Supplementary note: sequence edits in a nanobody directed at a teleost long-chain-fatty-acid–CoA ligase

The target is a long-chain-fatty-acid–CoA ligase from Teleostei, and the sequence used may be a single domain of it.

Target sequence: MEGENVATNEVTDILITVDCIEEANVYGVKVPGHEGRIGMAAVKLKDGHEFDGSDTYECVKTSLPIYARPRFIRIQNSLALTGTFKKIKAKLAEDGFNPATIHDPLYILDENKGYIPMTQEMYDSISSGRVRL

Starting nanobody sequence: QVQLVETGGGLVQPGGSLKLSCAASGSLSDDHILGWYRQAPGKQRELVATMVGKISFNSEDSVKGRFTISRDNAKNTVYLQMNSLKPEDTAVYYCNAVKIWDDDDDYWGQGTQVTVSS

This is the structural model for those sequences.
Amino acid sequence: MEGENVATNEVTDILITVDCIEEANVYGVKVPGHEGRIGMAAVKLKDGHEFDGSDTYECVKTSLPIYARPRFIRIQNSLALTGTFKKIKAKLAEDGFNPATIHDPLYILDENKGYIPMTQEMYDSISSGRVRL
Amino acid sequence: QVQLVETGGGLVQPGGSLKLSCAASGSLSDDHILGWYRQAPGKQRELVATMVGKISFNSEDSVKGRFTISRDNAKNTVYLQMNSLKPEDTAVYYCNAVKIWDDDDDYWGQGTQVTVSS
């Protein structure tokens, strides 16, 4: 997976305009029961900032069409710096979005509340097909 | 799994116009990055025009203002309108599609020949 194209570059550029976000890597993750991949971002926060899910959603909603909005966000204290950009994104995509296996804080996009914390129950509902993304 | 088939190529005089069509066998969604590429004999394939959703781009100054990419979702078809054609536009033109989040699984057509000659 090359991980860079006109649209993903635009997504990254928009995310880094959010006040709390320093850096972002965007990629696609496989979701059980879904065709294709769904967008996700690994985000490094600025020193001294906490993740602001509402502010992030306002920026994403205002600037990106629905199909380009990351549905999941993963907070990483240090974005991976070893290997090529392609290898870093491939590892992130392989990790997916399962809170049982990912120890970084995870968020899911809620249409009304913005980016809210991801729970195991939410993951299970998506994986079983009870919740449509 | 999308199969792409280009049509509309042919012989045209300098200054003329052609409209290329790219019919898709699977659904083209708004999150597909659509592109037209061309390859002249002995040269590398180059991007001519691309679009995602309703946003379009031309990659080279030599085609700016002359070539326009568009799509018709009802017909599952991508177009390239080529105006003011020049001999240097002679090439095989290829249609390409890839989903924004699956950019390592792109689809290519077999190409259509465009020849601009007196």

Every structure and every statement about binding in this note comes from computation; nothing here has been measured.

The first variant carries four edits to the starting design, with residues numbered sequentially along each chain: arginine in place of Asp31, lysine in place of Gly53, glutamate in place of Ile100 and asparagine in place of Asp102. In the starting design, Asp31 in the first binding loop (CDR1) lies against target Tyr67, and Gly53 in CDR2 makes a backbone hydrogen bond to the same tyrosine. In CDR3, Ile100 sits on target Ala7 and Ala68 and makes a backbone hydrogen bond to Asn5, while Asp102 forms a salt bridge with target Arg37. Together the edits are predicted to be deleterious, and the starting design remains the running best. The modelled complex no longer settles into a reliable arrangement, so no new contacts can be read. One likely factor is that asparagine, being uncharged, cannot keep the salt bridge to Arg37.

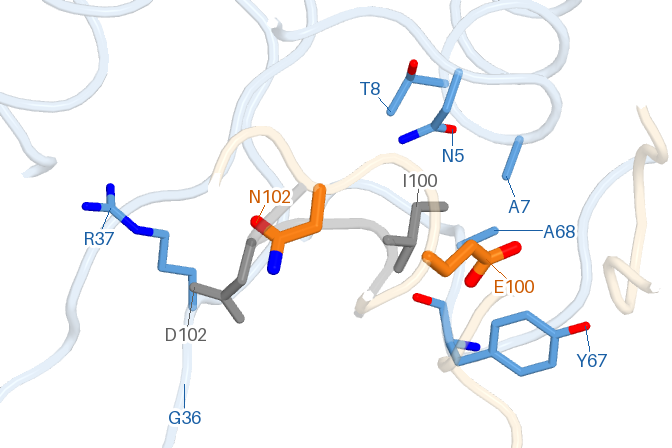
Close-up of glutamate in place of Ile100 and asparagine in place of Asp102, laid onto the earlier design's pose, with old side chains gray, new ones orange and target residues, including Ala7, Arg37 and Ala68, blue. In every panel, a dashed line is a polar contact in that particular model; the text counts only contacts that most of the models share.

The second variant has arginine in place of Phe57 and proline in place of Lys99. Phe57, in CDR2, rests on target Val6; Lys99, in CDR3, makes only marginal contact with target Glu35. Predicted binding is reduced, and neither edit is kept. The model gives no dependable placement for the new residues. A charged arginine is probably a poor substitute for an aromatic ring against a valine, though the proline may contribute too.

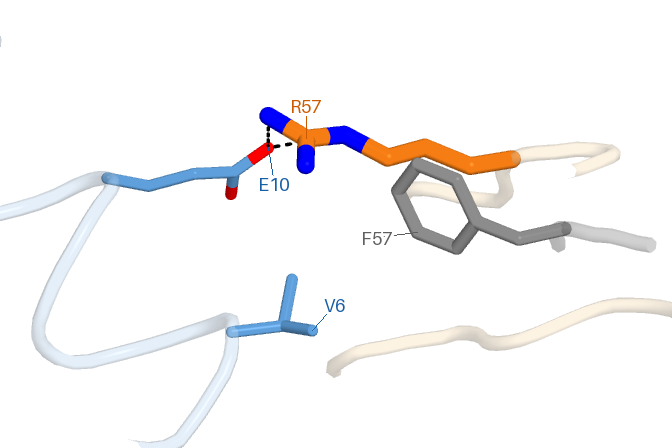
Close-up of arginine in place of Phe57, with target Val6 and Glu10 drawn.

Next come leucine in place of Ile33, glycine in place of Val52, and asparagine in place of both Gly53 and Ile100. In the running best, still the starting design, Ile33 touches target Asn5 and Val52 covers Ala7 and Tyr67; Gly53 and Ile100 have the roles already described. This set is expected to hurt, and it is dropped. Again the interface cannot be modelled with confidence. Glycine has no side chain to cover Ala7 and Tyr67, which may be part of the cause, but four simultaneous edits cannot be separated.

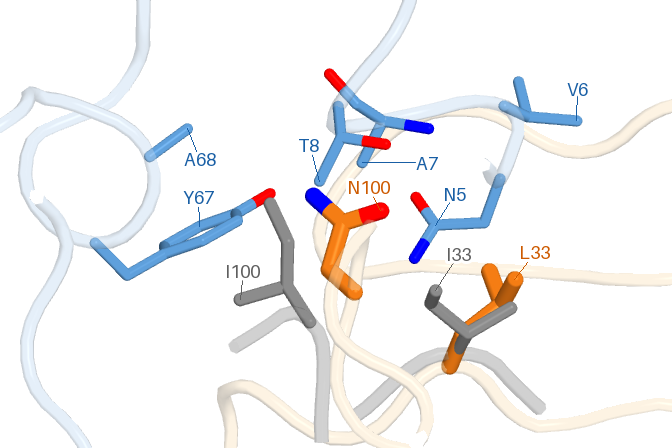
Close-up of asparagine in place of Ile100 and leucine in place of Ile33, laid onto the earlier design's pose, with target Asn5, Ala7, Tyr67 and Ala68 among the residues drawn.

A smaller change follows: valine in place of Ile100 and methionine in place of Asp103. Ile100 holds its place on Ala7 and Ala68, while Asp103 only grazes target Asn5. The pair is predicted to weaken binding, so the running best stands. No trustworthy pose emerges. Valine is as apolar as isoleucine but smaller, so it may fill the space beside the alanines less well; the methionine could equally matter.

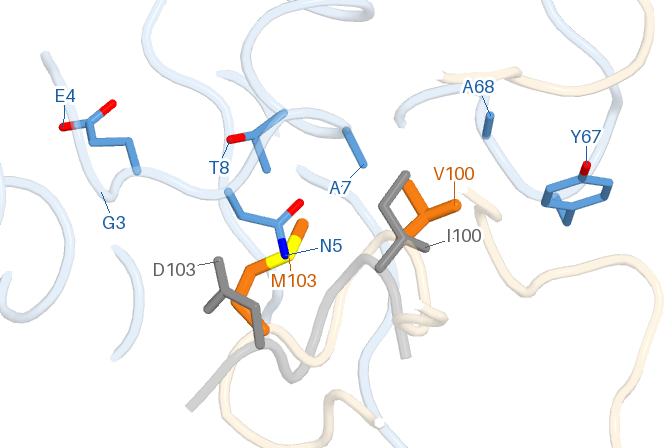
Close-up of valine in place of Ile100 and methionine in place of Asp103, with target Glu4, Asn5, Ala7 and Ala68 among the residues drawn.

In the fifth variant, leucine stands in place of Ile100 and threonine in place of Asp104, a CDR3 residue with no steady contact to the target. These edits are expected to reduce affinity and are not carried forward. The model loses its defined interface here as well. Leucine matches isoleucine in size and polarity, so neither property explains the result; side-chain shape may count, but the contacts do not settle it.

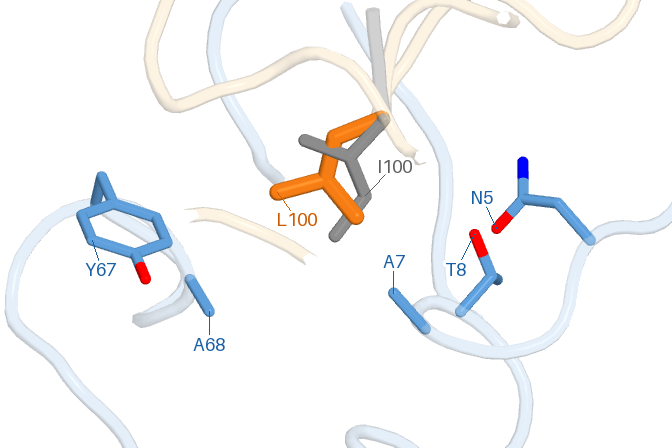
Close-up of leucine in place of Ile100, with target Asn5, Ala7, Thr8, Tyr67 and Ala68 drawn.

Isoleucine in place of Asp31 and threonine in place of Ile100 are tried together. The first replaces the acidic residue beside target Tyr67, the second the apolar one over Ala7 and Ala68. The outcome is predicted to be deleterious, leaving the starting design in place. The new side chains have no confidently modelled positions. Threonine is more polar than isoleucine and probably suits the two alanines less well, although the loss of charge at position 31 is not excluded.

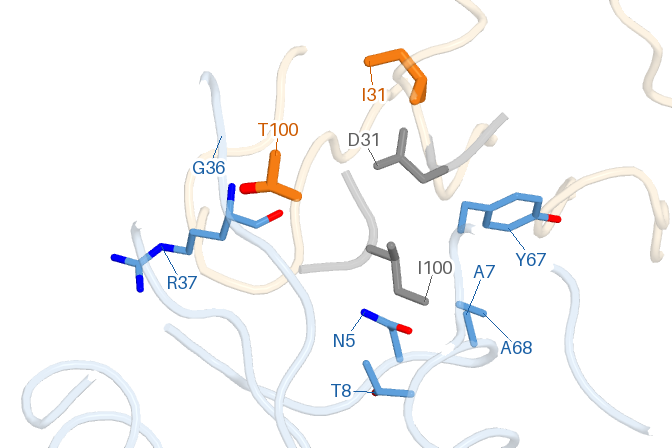
Close-up of threonine in place of Ile100 and isoleucine in place of Asp31, laid onto the earlier design's pose, with target Ala7, Arg37, Tyr67 and Ala68 among the residues drawn.

The following variant leaves those positions alone and puts leucine in place of Asp103 and serine in place of Asp104. The former has its slight contact with target Asn5, the latter none. Even so, predicted binding is reduced and both edits are discarded. No firm arrangement is modelled, and the sparse starting contacts do not explain why.

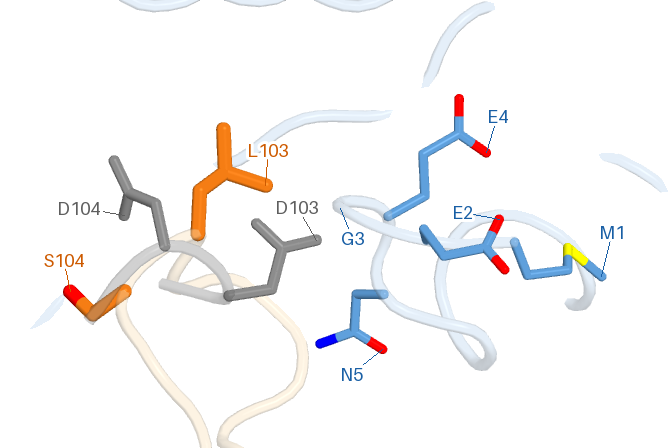
Close-up of leucine in place of Asp103 and serine in place of Asp104, with target Met1, Glu2, Gly3, Glu4 and Asn5 drawn.

Asparagine in place of Asp30 is now combined with glutamate in place of Asp103. Asp30, in CDR1, lies against target Tyr67. The pair is predicted to be neutral, and the running best does not change. Asn30 keeps only a light touch on Tyr67, whereas Glu103 now reaches target Asn5 more fully. The longer acidic side chain may offset the weaker contact in CDR1.

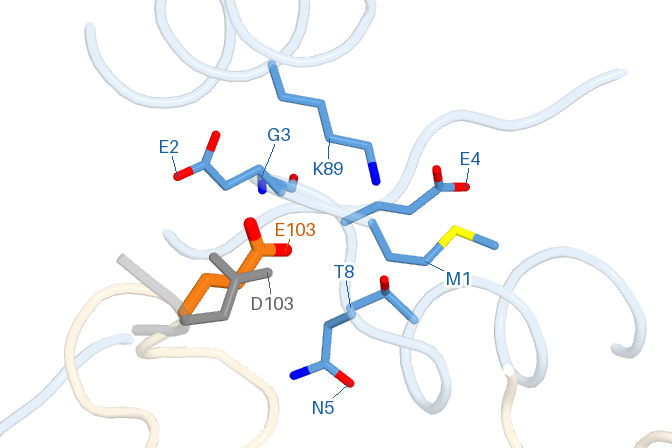
Close-up of glutamate in place of Asp103, with target Met1, Glu4, Asn5 and Lys89 among the residues drawn.

Serine in place of Asp30 and glutamate in place of Asp31 alter both CDR1 acids that lie on target Tyr67. Predicted binding is essentially unchanged, and the edits are not adopted. The binder shifts: Ser30 only brushes Tyr67, Glu31 stays against it, Ile33 gains contact with it, and Val52 moves from Tyr67 to Glu10. The backbone hydrogen bond from Gly53 disappears. Glutamate keeps the negative charge of Asp31, which may help this region tolerate the change.

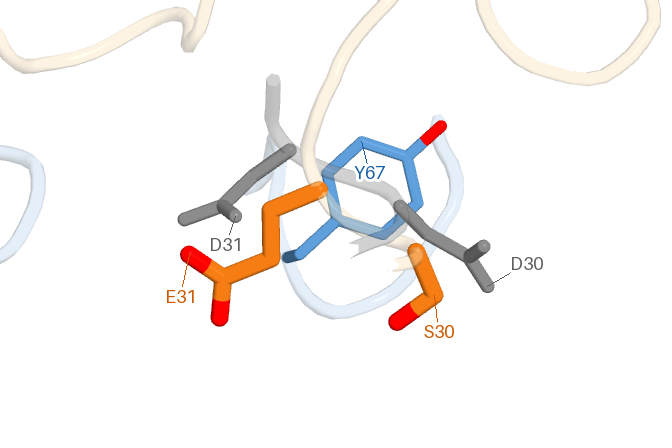
Close-up of glutamate in place of Asp31 and serine in place of Asp30, with target Tyr67 drawn.

The tenth variant places leucine in place of Trp101 and serine in place of Asp103. Trp101 is the broadest contact in the starting design, lying among target Thr8, Val11, Val26, Tyr27, Gly28, Arg37, Ile38, Gly39 and Ala68, with a side-chain hydrogen bond to the backbone of Tyr67. The swap is expected to hurt, and Trp101 stays. The model no longer defines the interface. Leucine is smaller, is not aromatic and cannot form that hydrogen bond, a likely reason for the loss, though the serine is not ruled out.

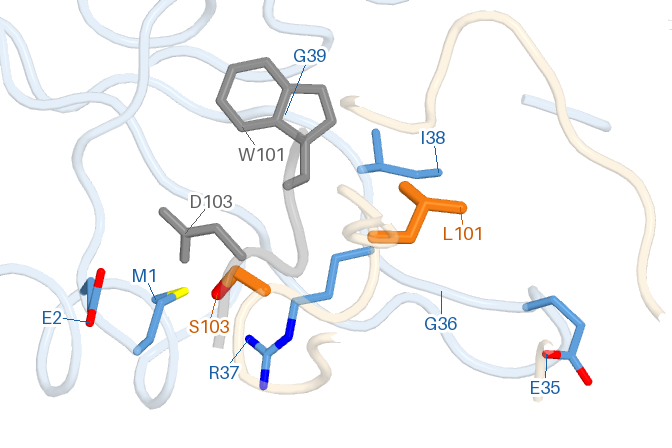
Close-up of leucine in place of Trp101 and serine in place of Asp103, laid onto the earlier design's pose, with target Glu35, Arg37, Ile38 and Gly39 among the residues drawn.

Proline in place of Ser56 is paired with glutamate in place of Asp103. Ser56, in CDR2, has no steady contact with the target. The combination is predicted to be neutral, so the starting design is still the reference. Neither new residue makes a steady contact, but neighboring Phe57 gains target Leu64 while the Gly53 hydrogen bond to Tyr67 is lost. That exchange may account for the even result.

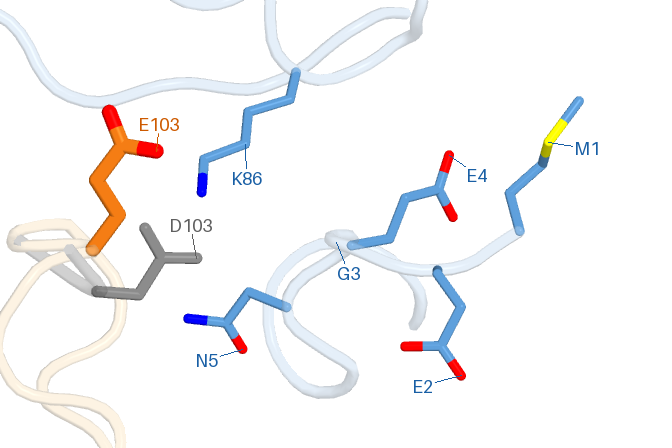
Close-up of glutamate in place of Asp103, with target Met1, Glu2, Glu4, Asn5 and Lys86 among the residues drawn.

Histidine in place of Ile33 and leucine in place of Val52 come next. Ile33 touches target Asn5, and Val52 covers Ala7 and Tyr67. This variant is predicted to strengthen binding by a large margin; both edits are kept, and it becomes the running best. His33 now lies against target Val6, Ala7 and Glu10 and hydrogen-bonds to Glu10, while Leu52 covers Pro65, Tyr67 and Ala68. Thr50 also gains a hydrogen bond to Glu10. A polar histidine can probably satisfy Glu10 in a way isoleucine cannot, but the two edits are not tested apart.

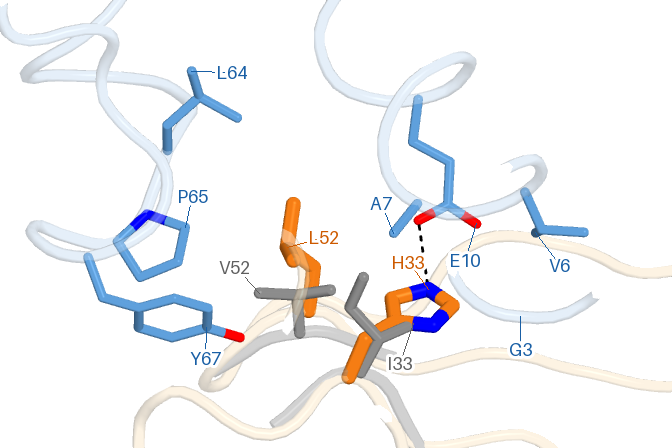
Close-up of leucine in place of Val52 and histidine in place of Ile33, with the old binder laid onto the new pose and target Val6, Ala7, Glu10, Pro65 and Tyr67 among the residues drawn.

Four neighbors in CDR3 change on top of this: histidine in place of Asp103, glutamate in place of Asp104, tyrosine in place of Asp105 and asparagine in place of Asp106. In the new running best, Asp103 and Asp104 barely reach the target and Asp105 does not, while Asp106 touches Met1 and hydrogen-bonds to the backbone of Glu2. The set is predicted to be beneficial, by a clear step, and all four edits are carried forward. His103 settles against target Glu4 and Asn106 hydrogen-bonds to it; Glu104 and Tyr105 make no steady contact. Less negative charge near Glu2 and Glu4 may ease repulsion, though removing charge at 103 and 104 alone did not help earlier.

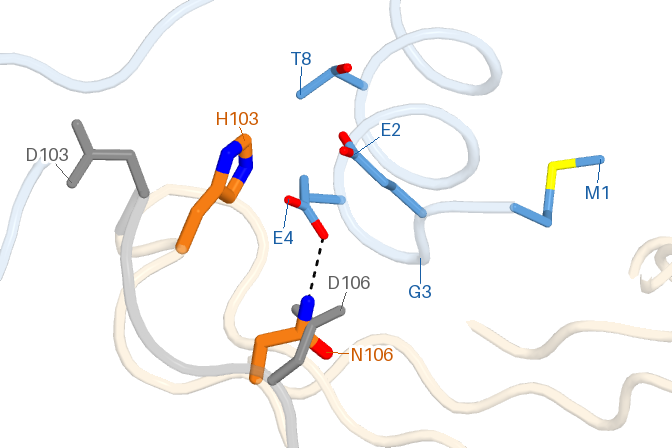
Close-up of asparagine in place of Asp106 and histidine in place of Asp103, with target Met1, Glu2, Gly3, Glu4 and Thr8 drawn.

Glycine in place of Ser29 and proline in place of Ser56 alter two residues that make no steady contact with the target. Together they are expected to enhance affinity, a plain gain; both stay, and this is the new running best. The replacements do not touch the target either. Around them, Phe57 gains Leu64, Ile55 moves from Leu64 to Pro65, and Ile100 from Ala7 to Ala68. Glycine loosens a backbone and proline stiffens it, so the effect is probably indirect.

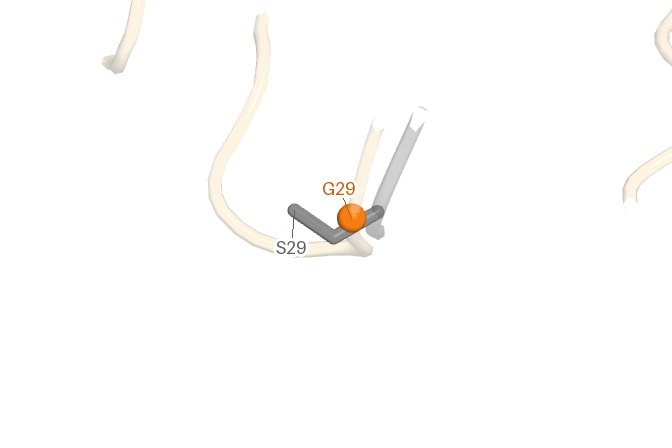
Close-up of glycine in place of Ser29, with no target residue close enough to be drawn.

Leucine in place of His33, leucine in place of Ile55, methionine in place of Phe57 and glutamate in place of His103 are then tested together. In the running best, His33 hydrogen-bonds to target Glu10, Ile55 covers Pro65, Phe57 spans Glu10, Ile14 and Leu64, and His103 meets Glu4. Binding is predicted to be much weaker, and all four are rejected. Leu33 keeps Val6 and Ala7 but loses the hydrogen bond, Leu55 holds its contact, Met57 only skims its surroundings, and Glu103 turns to Asn5. An apolar leucine cannot replace the histidine's bond to Glu10, which is one probable contributor among four.

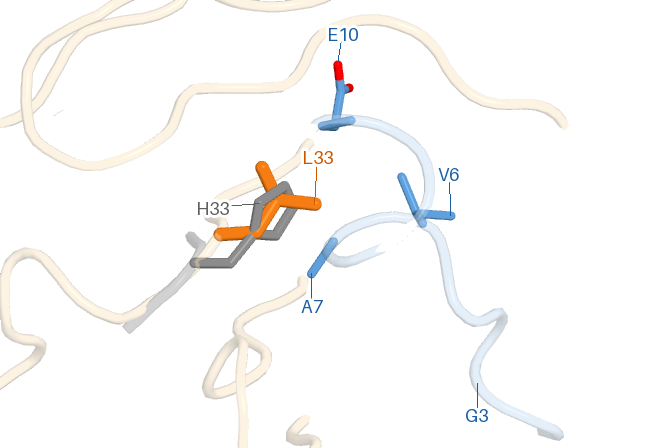
Close-up of leucine in place of His33, with target Gly3, Val6, Ala7 and Glu10 drawn.

Another set of four has tyrosine in place of Thr50, Asn58 and Asn106, and asparagine in place of Asp102. Thr50 hydrogen-bonds to target Glu10, Asn58 barely meets it, Asp102 pairs with Arg37, and Asn106 hydrogen-bonds to Glu4. The result is predicted to be strongly deleterious, and the running best is retained. Tyr50 still bonds to Glu10 and adds Val6 and Ala7, but His33 loses its own bond to Glu10. Asn102 stays near Arg37 without the salt bridge, and Tyr106 loses Glu4. The bulk of Tyr50 may crowd His33.

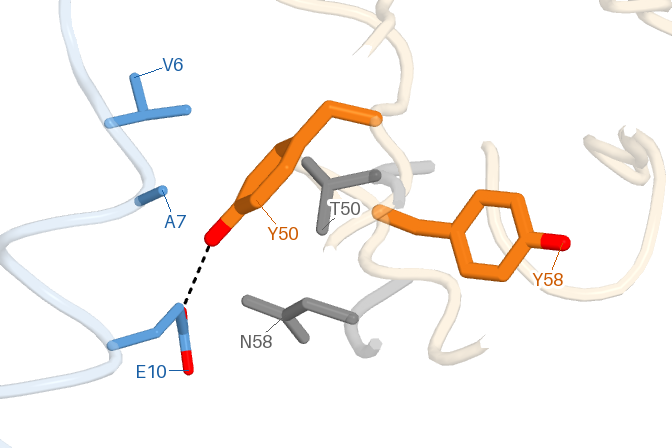
Close-up of tyrosine in place of Thr50 and Asn58, with target Val6, Ala7 and Glu10 drawn.

Valine in place of Asp30 and lysine in place of Thr50 form the next variant. Asp30 rests on target Tyr67, and Thr50 hydrogen-bonds to Glu10. Affinity is expected to fall sharply, so neither edit is kept. Yet Lys50 forms a salt bridge with Glu10, and Val30 makes a backbone hydrogen bond to Tyr67. Against these gains, Phe57 loses Ile14 and Leu64. Lysine is much larger than threonine and may disturb its surroundings, but the contacts alone do not explain so large a drop.

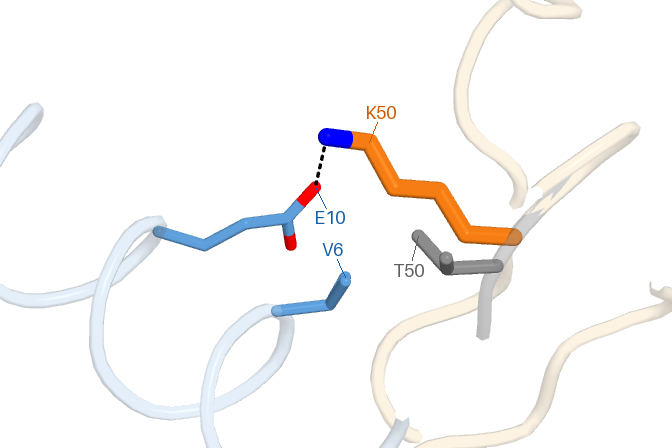
Close-up of lysine in place of Thr50, with target Val6 and Glu10 drawn.

The eighteenth variant combines asparagine in place of Asp30, phenylalanine in place of Leu52, methionine in place of Phe57 and isoleucine in place of Asn58. Leu52 covers target Pro65 and Ala68; the other three have the contacts already given. Predicted binding is reduced, and the running best stands. Phe52 spreads over Ala7, Glu10, Pro65, Tyr67 and Ala68, Asn30 stays on Tyr67, and Ile58 gains Glu10. Met57, however, keeps only Glu10, and His33 loses Val6. Methionine lacks the aromatic ring of Phe57, a possible reason why the added contacts elsewhere do not compensate.

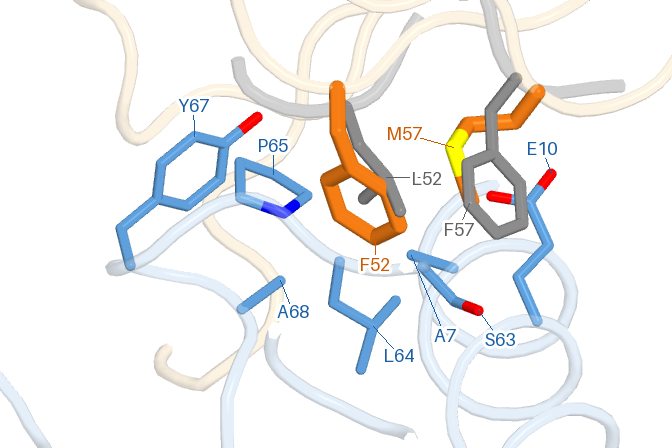
Close-up of phenylalanine in place of Leu52 and methionine in place of Phe57, with target Glu10, Leu64, Pro65, Tyr67 and Ala68 among the residues drawn.

The overall best is therefore the variant that added Gly29 and Pro56 to the earlier gains. It is predicted to bind far better than the starting design, and its modelled interface is confident.

Final nanobody sequence: QVQLVETGGGLVQPGGSLKLSCAASGSLGDDHHLGWYRQAPGKQRELVATMLGKIPFNSEDSVKGRFTISRDNAKNTVYLQMNSLKPEDTAVYYCNAVKIWDHEYNYWGQGTQVTVSS

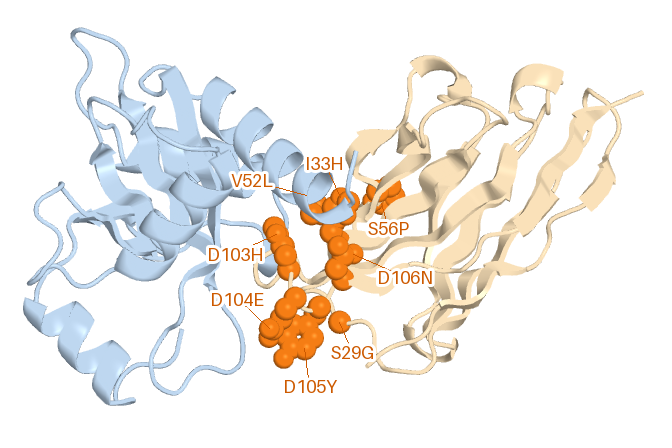
The whole final complex, with the target pale blue, the binder pale orange and the side chains that differ from the start shown as orange spheres.

For this target, the predictions favor a large aromatic residue at position 101, where Trp101 reaches across Val11, Val26, Tyr27, Ile38 and Ala68, and an acid at 102 to pair with target Arg37. Both asparagine replacements at 102 accompany weaker predictions, though always alongside other edits. Position 100 appears to need isoleucine itself: glutamate, asparagine, threonine, valine and leucine all fare worse, again never alone.

Target Glu10 favors polar partners of modest size, histidine at 33 and threonine at 50. Larger residues at 50 are best avoided even when they bond to Glu10. Leucine suits 52, against Pro65 and Ala68, and an aromatic ring suits 57, near Ile14 and Leu64. Near target Glu4, histidine at 103 and asparagine at 106 belong to the favored set, but their separate effects are unknown. At 31 an acid seems safest beside Tyr67, whereas contact from position 30 looks less critical. Glycine at 29 and proline at 56 suggest that residues outside the contact surface can matter too. Above all, extra contacts are no guarantee: several variants gain them and are still predicted to bind less well.